# Editing a nanobody against an FMN-dependent NADH-azoreductase

Target, FMN-dependent NADH-azoreductase from unclassified Lentisphaerota: MLNVLLLTGSPRPYGCSSSLAEVALEGMREAADIQVERVDAARLENKYRGCSSCYGCQPAKFRCMIHDATARLINRISDFQYIVLATPIYFFNISGQLKACTDRFMALCSYDDQGKVISPLQKIRLAAVVTSEGDAETSGLEVVELWLKWLSDFTGTAPIPILHKGNCCRDAGPAVREEELREKALAFGRSLIQ

Starting nanobody, numbered sequentially along the chain: QVQLVESGGGVVQPGRSLRLSCAASGSISIFDAMGWYRQAPGKQRELVASIGSSGSSTNYADSVKGRFTISRDNSKNTMYLQMNSLKPEDTAVYYCYAVRAVPGRRYLSPTLVYWGQGTQVTVSS

Backbone model:
Amino acid sequence: MLNVLLLTGSPRPYGCSSSLAEVALEGMREAADIQVERVDAARLENKYRGCSSCYGCQPAKFRCMIHDATARLINRISDFQYIVLATPIYFFNISGQLKACTDRFMALCSYDDQGKVISPLQKIRLAAVVTSEGDAETSGLEVVELWLKWLSDFTGTAPIPILHKGNCCRDAGPAVREEELREKALAFGRSLIQ
Amino acid sequence: QVQLVESGGGVVQPGRSLRLSCAASGSISIFDAMGWYRQAPGKQRELVASIGSSGSSTNYADSVKGRFTISRDNSKNTMYLQMNSLKPEDTAVYYCYAVRAVPGRRYLSPTLVYWGQGTQVTVSS
Repeated sequence: MLNVLLLTGSPRPYGCSSSLAEVALEGMREAADIQVERVDAARLENKYRGCSSCYGCQPAKFRCMIHDATARLINRISDFQYIVLATPIYFFNISGQLKACTDRFMALCSYDDQGKVISPLQKIRLAAVVTSEGDAETSGLEVVELWLKWLSDFTGTAPIPILHKGNCCRDAGPAVREEELREKALAFGRSLIQ
Repeated sequence: QVQLVESGGGVVQPGRSLRLSCAASGSISIFDAMGWYRQAPGKQRELVASIGSSGSSTNYADSVKGRFTISRDNSKNTMYLQMNSLKPEDTAVYYCYAVRAVPGRRYLSPTLVYWGQGTQVTVSS
């Protein structure tokens, strides 16, 4: 049994990114027994709208010491073997809602006595489902790809695979039913397990 | 190199006040953050309060907000925790800490963490 966190950053629960991520999860289920916990970053309590730079996590090691719902999720991140991030591109980057949550990954990073980064994220496989109203070339996808690359490089996770769908309307229902897109998302999900 | 030593703990009745001090063996102006943790028997260690280098960026646990005040005095190399309206639930060993972010070549600075040895606070009738 593999524990999967679906962390969504869309203010619309049936938006394209969230809907496409659900199909990717179906693909994962074809390859392994998974248990999914769904967390909507837009609804997580976040006292400081991101990281407060208090450094309380550094003495604690791998615990955010702010008392809010985001910290409670961060502090149990090791319960998951997979984290699927689902976000629209808003103004050329991941959504502000998701960013406020993922800023707290600072609490999951520390340094050994030789200055090397250590993190429980190193034992977790991350993946991203990213959607945009425009196409890949003009939406800011490259910015999101770079953000994910630096996240994985700094924390020491495996490279983070990305499923991107451009030209998504606000109501994703018809688009997600398209046979070709659905098969692409299922295949993406299956590939995460392997 | 830098040592932190707590003082001011003790046994007090509910509703009373205590002031904890955390004295450093060197300048506290080098620390990016200082603060207090506490640990009650059988409980996880929890952050009580933190204060940034300028003294204006403070953070408090919900359970102590409005009752406790953190401050620092760089001229005396000491951080304080004023604890008012103490409750039995405040009973714990209180630890001071300090963090220094050391500039480096990485896009996030490595941190050094310093701990005190702890001081017991007991609130009982």

Every structure and effect here comes from computer prediction, not measurement.

## Design 1

How does Y to W at position 97 rate for affinity?

Result: Positive, by prediction, and the edit is kept. In the binder's CDR3, Y97 rests against target P59, while W97 also reaches target Y55 and G56. The broader ring probably covers this patch more fully.

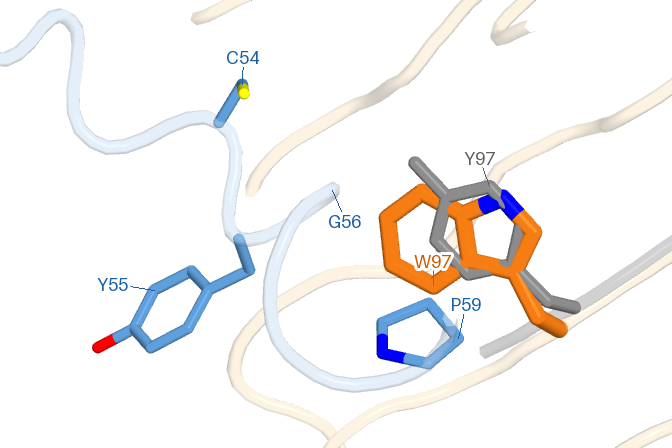
Y to W at position 97 beside target C54, Y55, G56 and P59, with the old side chain gray, the new one orange and the target blue. Here and below, any dashes link polar atoms that lie close in one sampled model; some don't hold up in repeat predictions, and the text doesn't count them.

## Design 2

Does V to P at position 99 tend to improve or spoil binding?

Result: It is predicted to spoil it badly, so the parent sequence stays. Binder V99 lies against target Y55, but with proline the complex cannot be placed reliably. Proline restricts the backbone and lacks an amide hydrogen, which may disturb the base of CDR3.

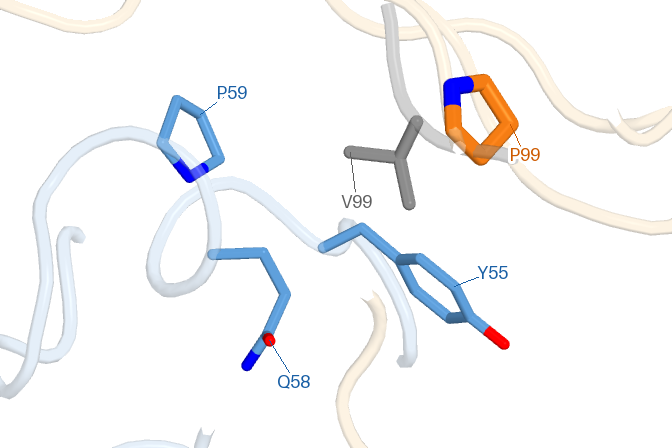
V to P at position 99, with target Y55, Q58 and P59.

## Design 3

With T to D at position 111, does the binder lose or gain affinity?

Result: It loses predicted affinity, and threonine stays. Binder T111 hydrogen-bonds to target Q58 and touches target Y111; aspartate only grazes them. Binder L108 also leaves target F154. A charge probably suits this partly nonpolar spot poorly.

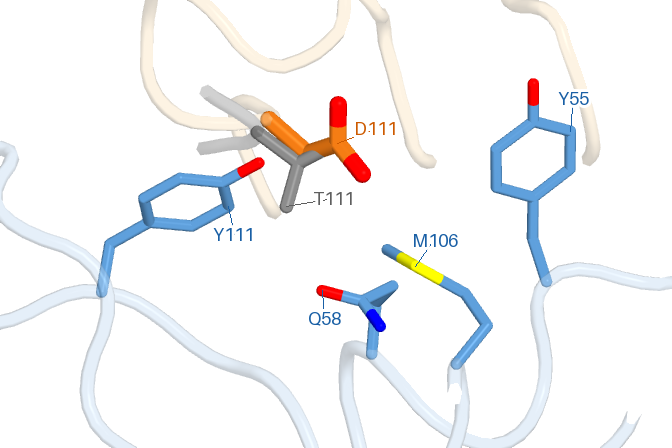
T to D at position 111, with target Y55, Q58, M106 and Y111.

## Design 4

Is complex formation favoured or disfavoured by W to M at position 97?

Result: Strongly disfavoured in the prediction, and the edit is dropped. Binder W97 spans target Y55, G56 and P59, whereas methionine yields no trustworthy arrangement. A flexible chain apparently cannot replace a flat ring here.

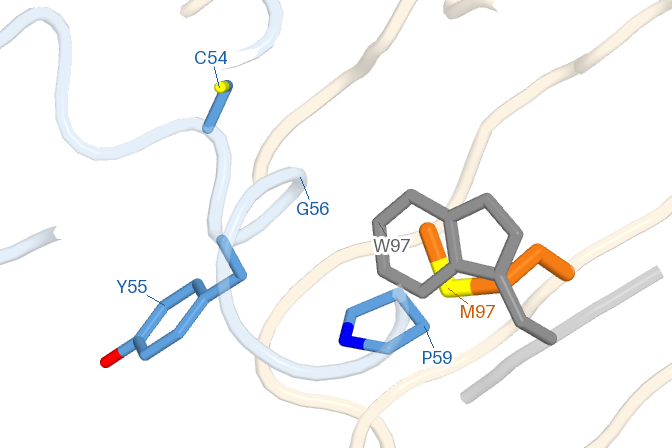
W to M at position 97, with target C54, Y55, G56 and P59.

## Design 5

Is N to H at position 59 positive, negative or null for affinity?

Result: Positive in the model, and it joins the parent sequence. In CDR2, binder N59 hydrogen-bonds to target Y48 and touches C54. Histidine lies against both and hydrogen-bonds to the side chain and backbone of target S52. A ring with polar nitrogens seems well suited to this loop.

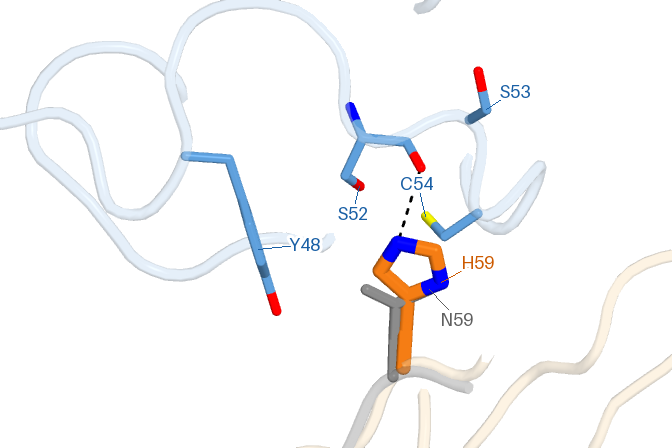
N to H at position 59, with target Y48, S52, S53 and C54.

## Design 6

Does T to V at position 58 help or hurt binding?

Result: Neither, as predicted, so threonine remains. The two residues are alike in shape, and neither makes lasting contact with the target from this CDR2 position.

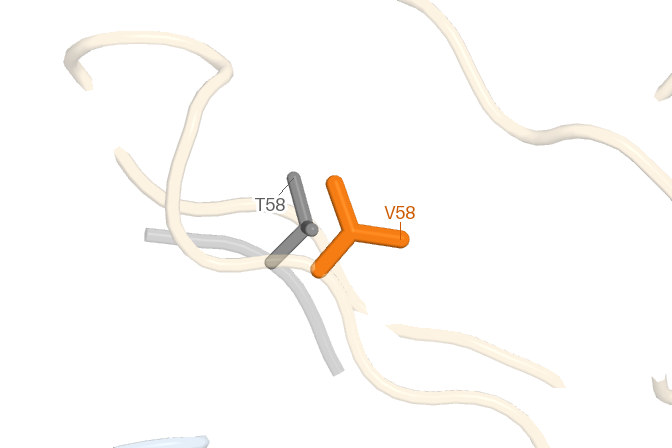
T to V at position 58, with no target residue near enough to draw.

## Design 7

Does W to Y at position 97 lose or gain affinity relative to the parent sequence?

Result: Neither gain nor loss is predicted, and tryptophan stays. Tyrosine keeps target P59 but gives up Y55 and G56. Meanwhile binder H59 reaches target I66 and binder T111 reaches target Y55, which may compensate.

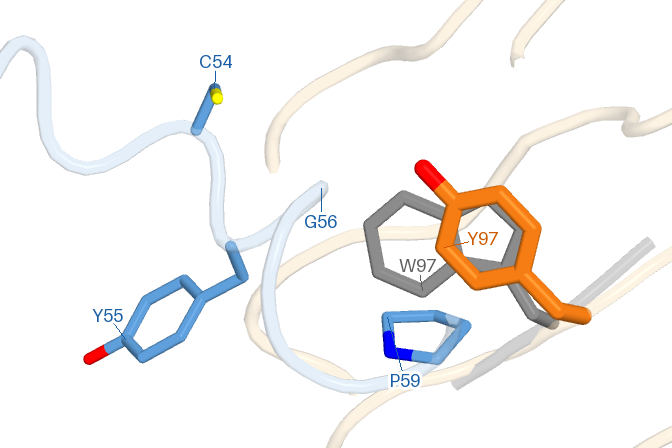
W to Y at position 97, with target C54, Y55, G56 and P59.

## Design 8

Does S to R at position 109 favour or disfavour the complex?

Result: Predicted formation is essentially unaffected, and the edit is left out. Serine and arginine alike only brush target Y111 from CDR3, so the added charge appears to find no partner.

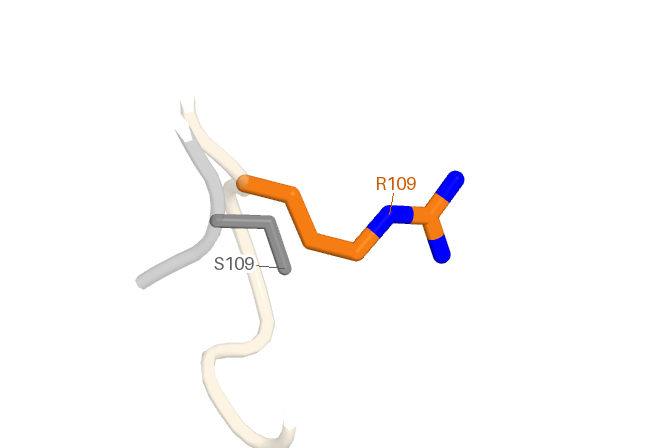
S to R at position 109, with no target residue near enough to draw.

## Design 9

How do W to M at position 97 and V to S at position 99 rate together?

Result: Strongly negative for predicted affinity, and neither is kept. Binder W97 and V99 both lie against target Y55 and P59; without them the docking is uncertain. Methionine alone does similar harm in design 4, so serine's share is unknown.

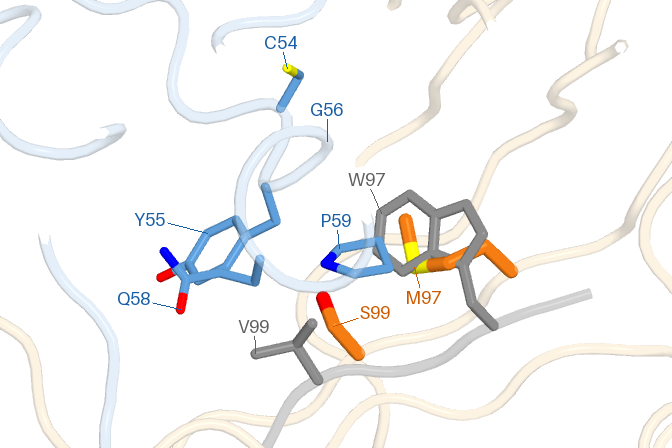
W to M at position 97 and V to S at position 99, with target Y55, G56, Q58 and P59.

## Design 10

Does S to Y at position 50 improve or spoil binding?

Result: It is expected to spoil it, so serine stays. Binder S50, in CDR2, hydrogen-bonds to the backbone of target C54, while tyrosine presses against C54 and G56. Framework Y37 loses its hydrogen bond to target G56 and its contact with M65, suggesting that the bulky ring crowds the site.

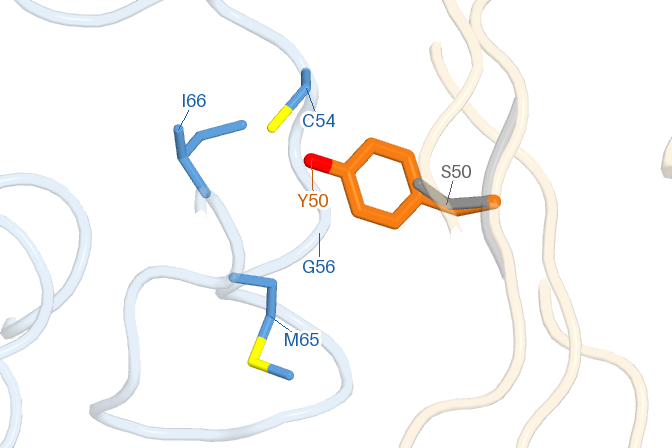
S to Y at position 50, the old binder overlaid on the new pose, with target C54, G56, M65 and I66.

## Design 11

Is affinity lost or gained with S to G at position 109?

Result: Gained, by prediction, and glycine is carried forward. Neither residue makes firm contact itself. Binder V102 now meets target Y111 and binder P110 meets target C109 and S110, though binder T111 loses its hydrogen bond to target Q58. Glycine's backbone freedom may let CDR3 settle differently.

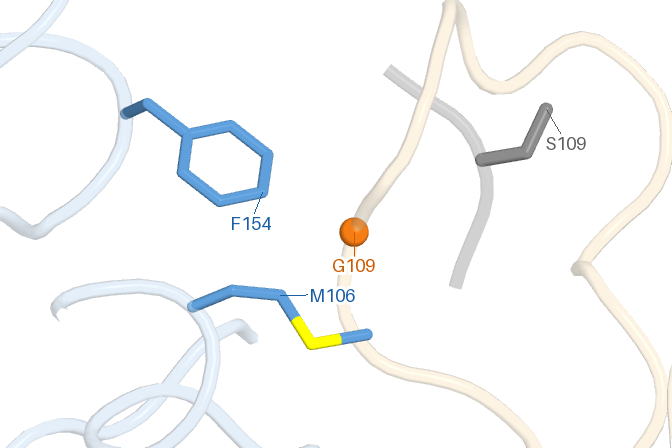
S to G at position 109, the old binder overlaid on the new pose, with target M106 and F154.

## Design 12

Is the complex favoured or disfavoured by R to Y at position 106?

Result: Favoured in the model, and the edit is kept. Binder R106 only skims target W150, whereas tyrosine lies against helical D153 and F154, plausibly a good surface for a ring. The backbones of binder L108 and G109 gain hydrogen bonds to target Y111, while the new V102 and P110 contacts from design 11 disappear.

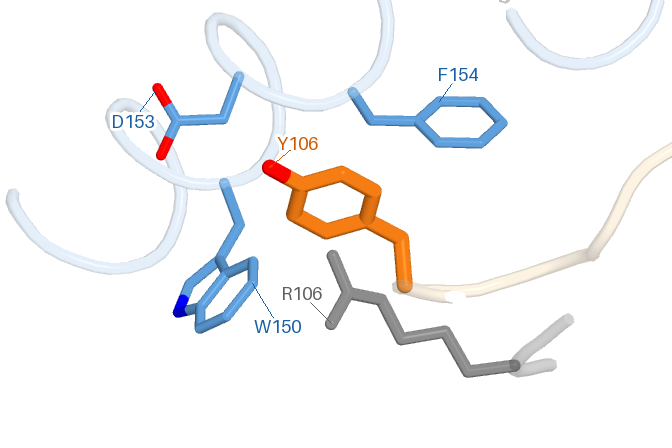
R to Y at position 106, the old binder overlaid on the new pose, with target W150, D153 and F154.

## Design 13

How do S to P at position 50 and T to V at position 58 rate for affinity?

Result: Positive, the prediction says, and both enter the parent sequence. Binder P50 sits against target C54, which serine now hardly reaches. Binder V58 touches target S52 and makes a backbone hydrogen bond to Y48, where threonine had no stable contact. Valine alone is neutral in design 6, but proline is never tried alone, so the credit belongs to the pair.

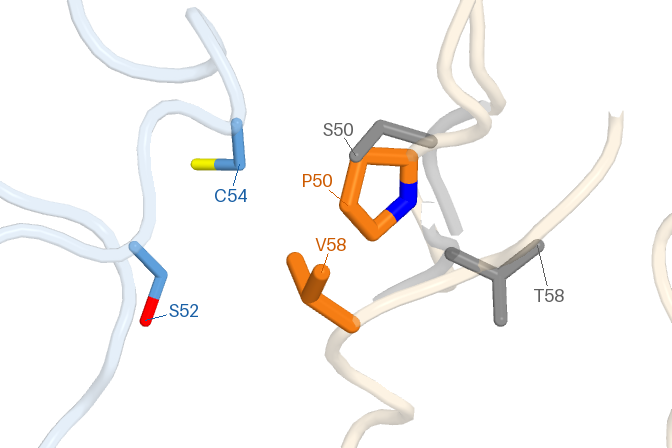
S to P at position 50 and T to V at position 58, with target S52 and C54.

## Design 14

Does L to P at position 108 tend to improve or spoil binding?

Result: It seems to do neither in the model, and leucine stays. Proline keeps this CDR3 position's contact with target M106 and its backbone hydrogen bond to target Y111. It loses target Y55, but binder T111 picks that up.

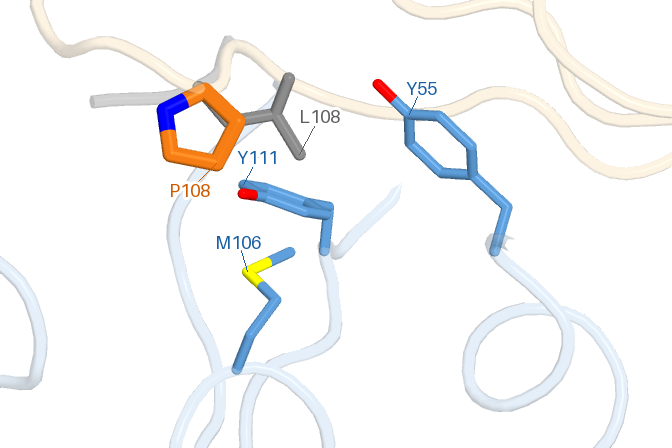
L to P at position 108, with target Y55, M106 and Y111.

## Design 15

Does H to N at position 59 lose or gain affinity?

Result: It loses predicted affinity, so histidine stays. Binder H59 now hydrogen-bonds to target Y48 and rests against Y48 and I66. Asparagine retains only I66, and binder V58 leaves target S52. As in design 5, the ring appears to fit better.

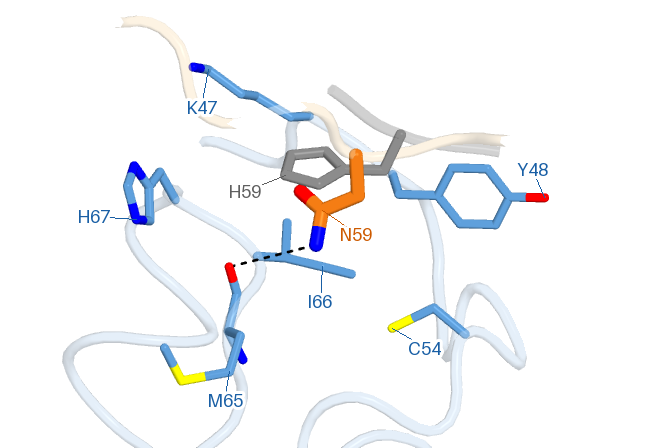
H to N at position 59, with target K47, Y48, C54, M65, I66 and H67.

## Design 16

In the present parent sequence, is complex formation favoured or disfavoured by W to Y at position 97?

Result: Strongly disfavoured, by prediction, and tryptophan stays. Tyrosine again gives up target Y55 and G56. This time nothing is gained elsewhere, binder Y37 loses target M65, and binder T111 loses target Y111. The contrast with design 7 suggests that this edit's cost depends on the surrounding sequence.

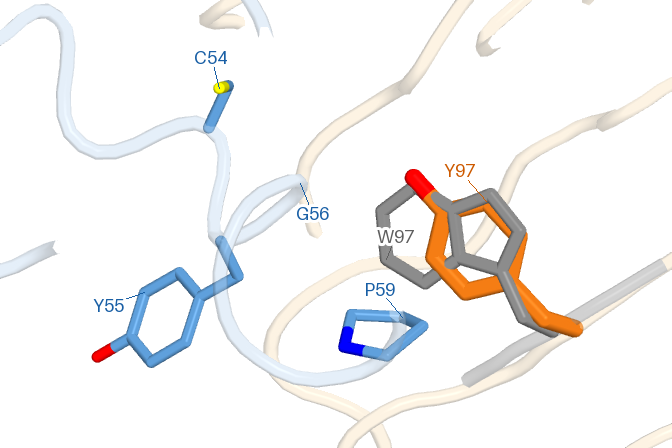
W to Y at position 97, with target C54, Y55, G56 and P59.

## Design 17

Is L to V at position 108 positive, negative or null for affinity?

Result: Null, as modelled, and the edit is not kept. Like proline, valine preserves the contact with target M106 and the backbone bond to target Y111, leaving target Y55 to binder T111. Leucine's extra reach seems dispensable.

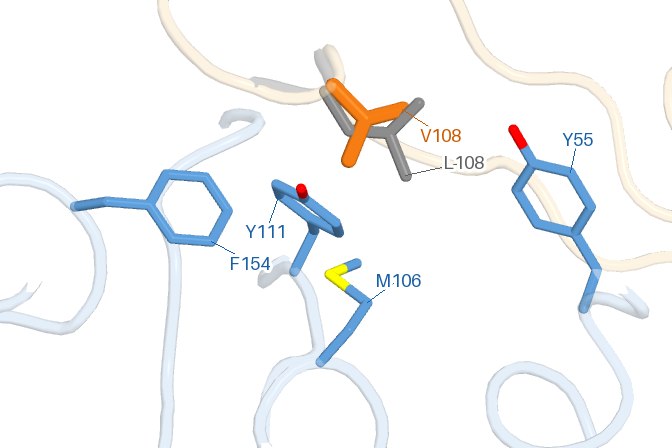
L to V at position 108, with target Y55, M106, Y111 and F154.

## Design 18

Do H to N at position 59 and L to F at position 108 together improve or spoil binding?

Result: They are predicted to spoil it badly, and both are dropped. Binder N59 still engages target Y48 and I66. Binder F108 trades target Y55 for Q58, C109, Y111 and F154, while binder G109 loses its backbone bond to target Y111 and binder V99 leaves target Q58. Asparagine alone costs less in design 15, so the large ring may add strain despite its wider contact.

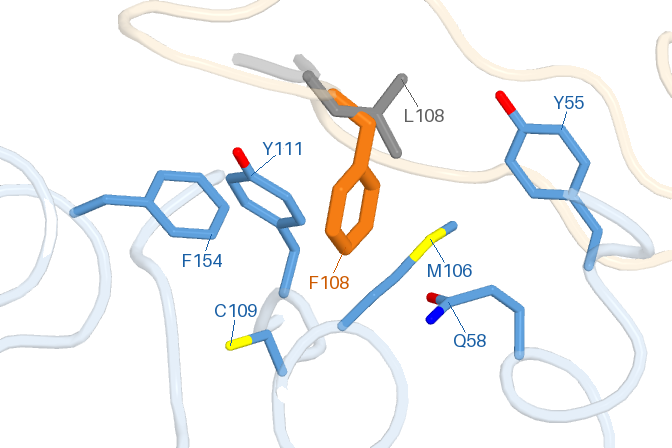
L to F at position 108, with target Y55, Q58, M106, C109, Y111 and F154.

## What does this target want from a binder?

The best sequence, from design 13, is predicted to bind far better than the start, with a confidently modelled interface: QVQLVESGGGVVQPGRSLRLSCAASGSISIFDAMGWYRQAPGKQRELVAPIGSSGSSVHYADSVKGRFTISRDNSKNTMYLQMNSLKPEDTAVYYCWAVRAVPGRYYLGPTLVYWGQGTQVTVSS

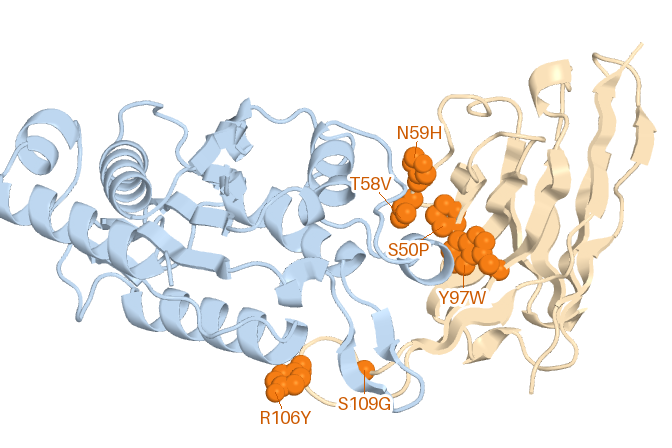
The final complex, with the target pale blue, the binder pale orange and the side chains changed from the start as orange spheres.

The predictions favour a broad aromatic ring at binder position 97, preferably tryptophan, with V99 beside it to cover target Y55 through P59. Binder D32, A33, Y37, V113 and W115 surround that patch, while framework L47 meets target M65 and binder D62 forms a salt bridge with target K47.

In CDR2, they favour histidine at position 59 against target Y48, and P50 paired with V58 near target C54 and S52. Further along CDR3, they favour Y106 against target D153 and F154, glycine at 109, and threonine at 111 to hydrogen-bond with target Q58. Position 108 accepts leucine, valine or proline, each touching target M106 and bonding through its backbone to target Y111.

The predictions argue against methionine at binder position 97, tyrosine there once the other edits are in place, proline at 99, aspartate at 111, tyrosine at 50, asparagine at 59 and, less certainly, phenylalanine at 108.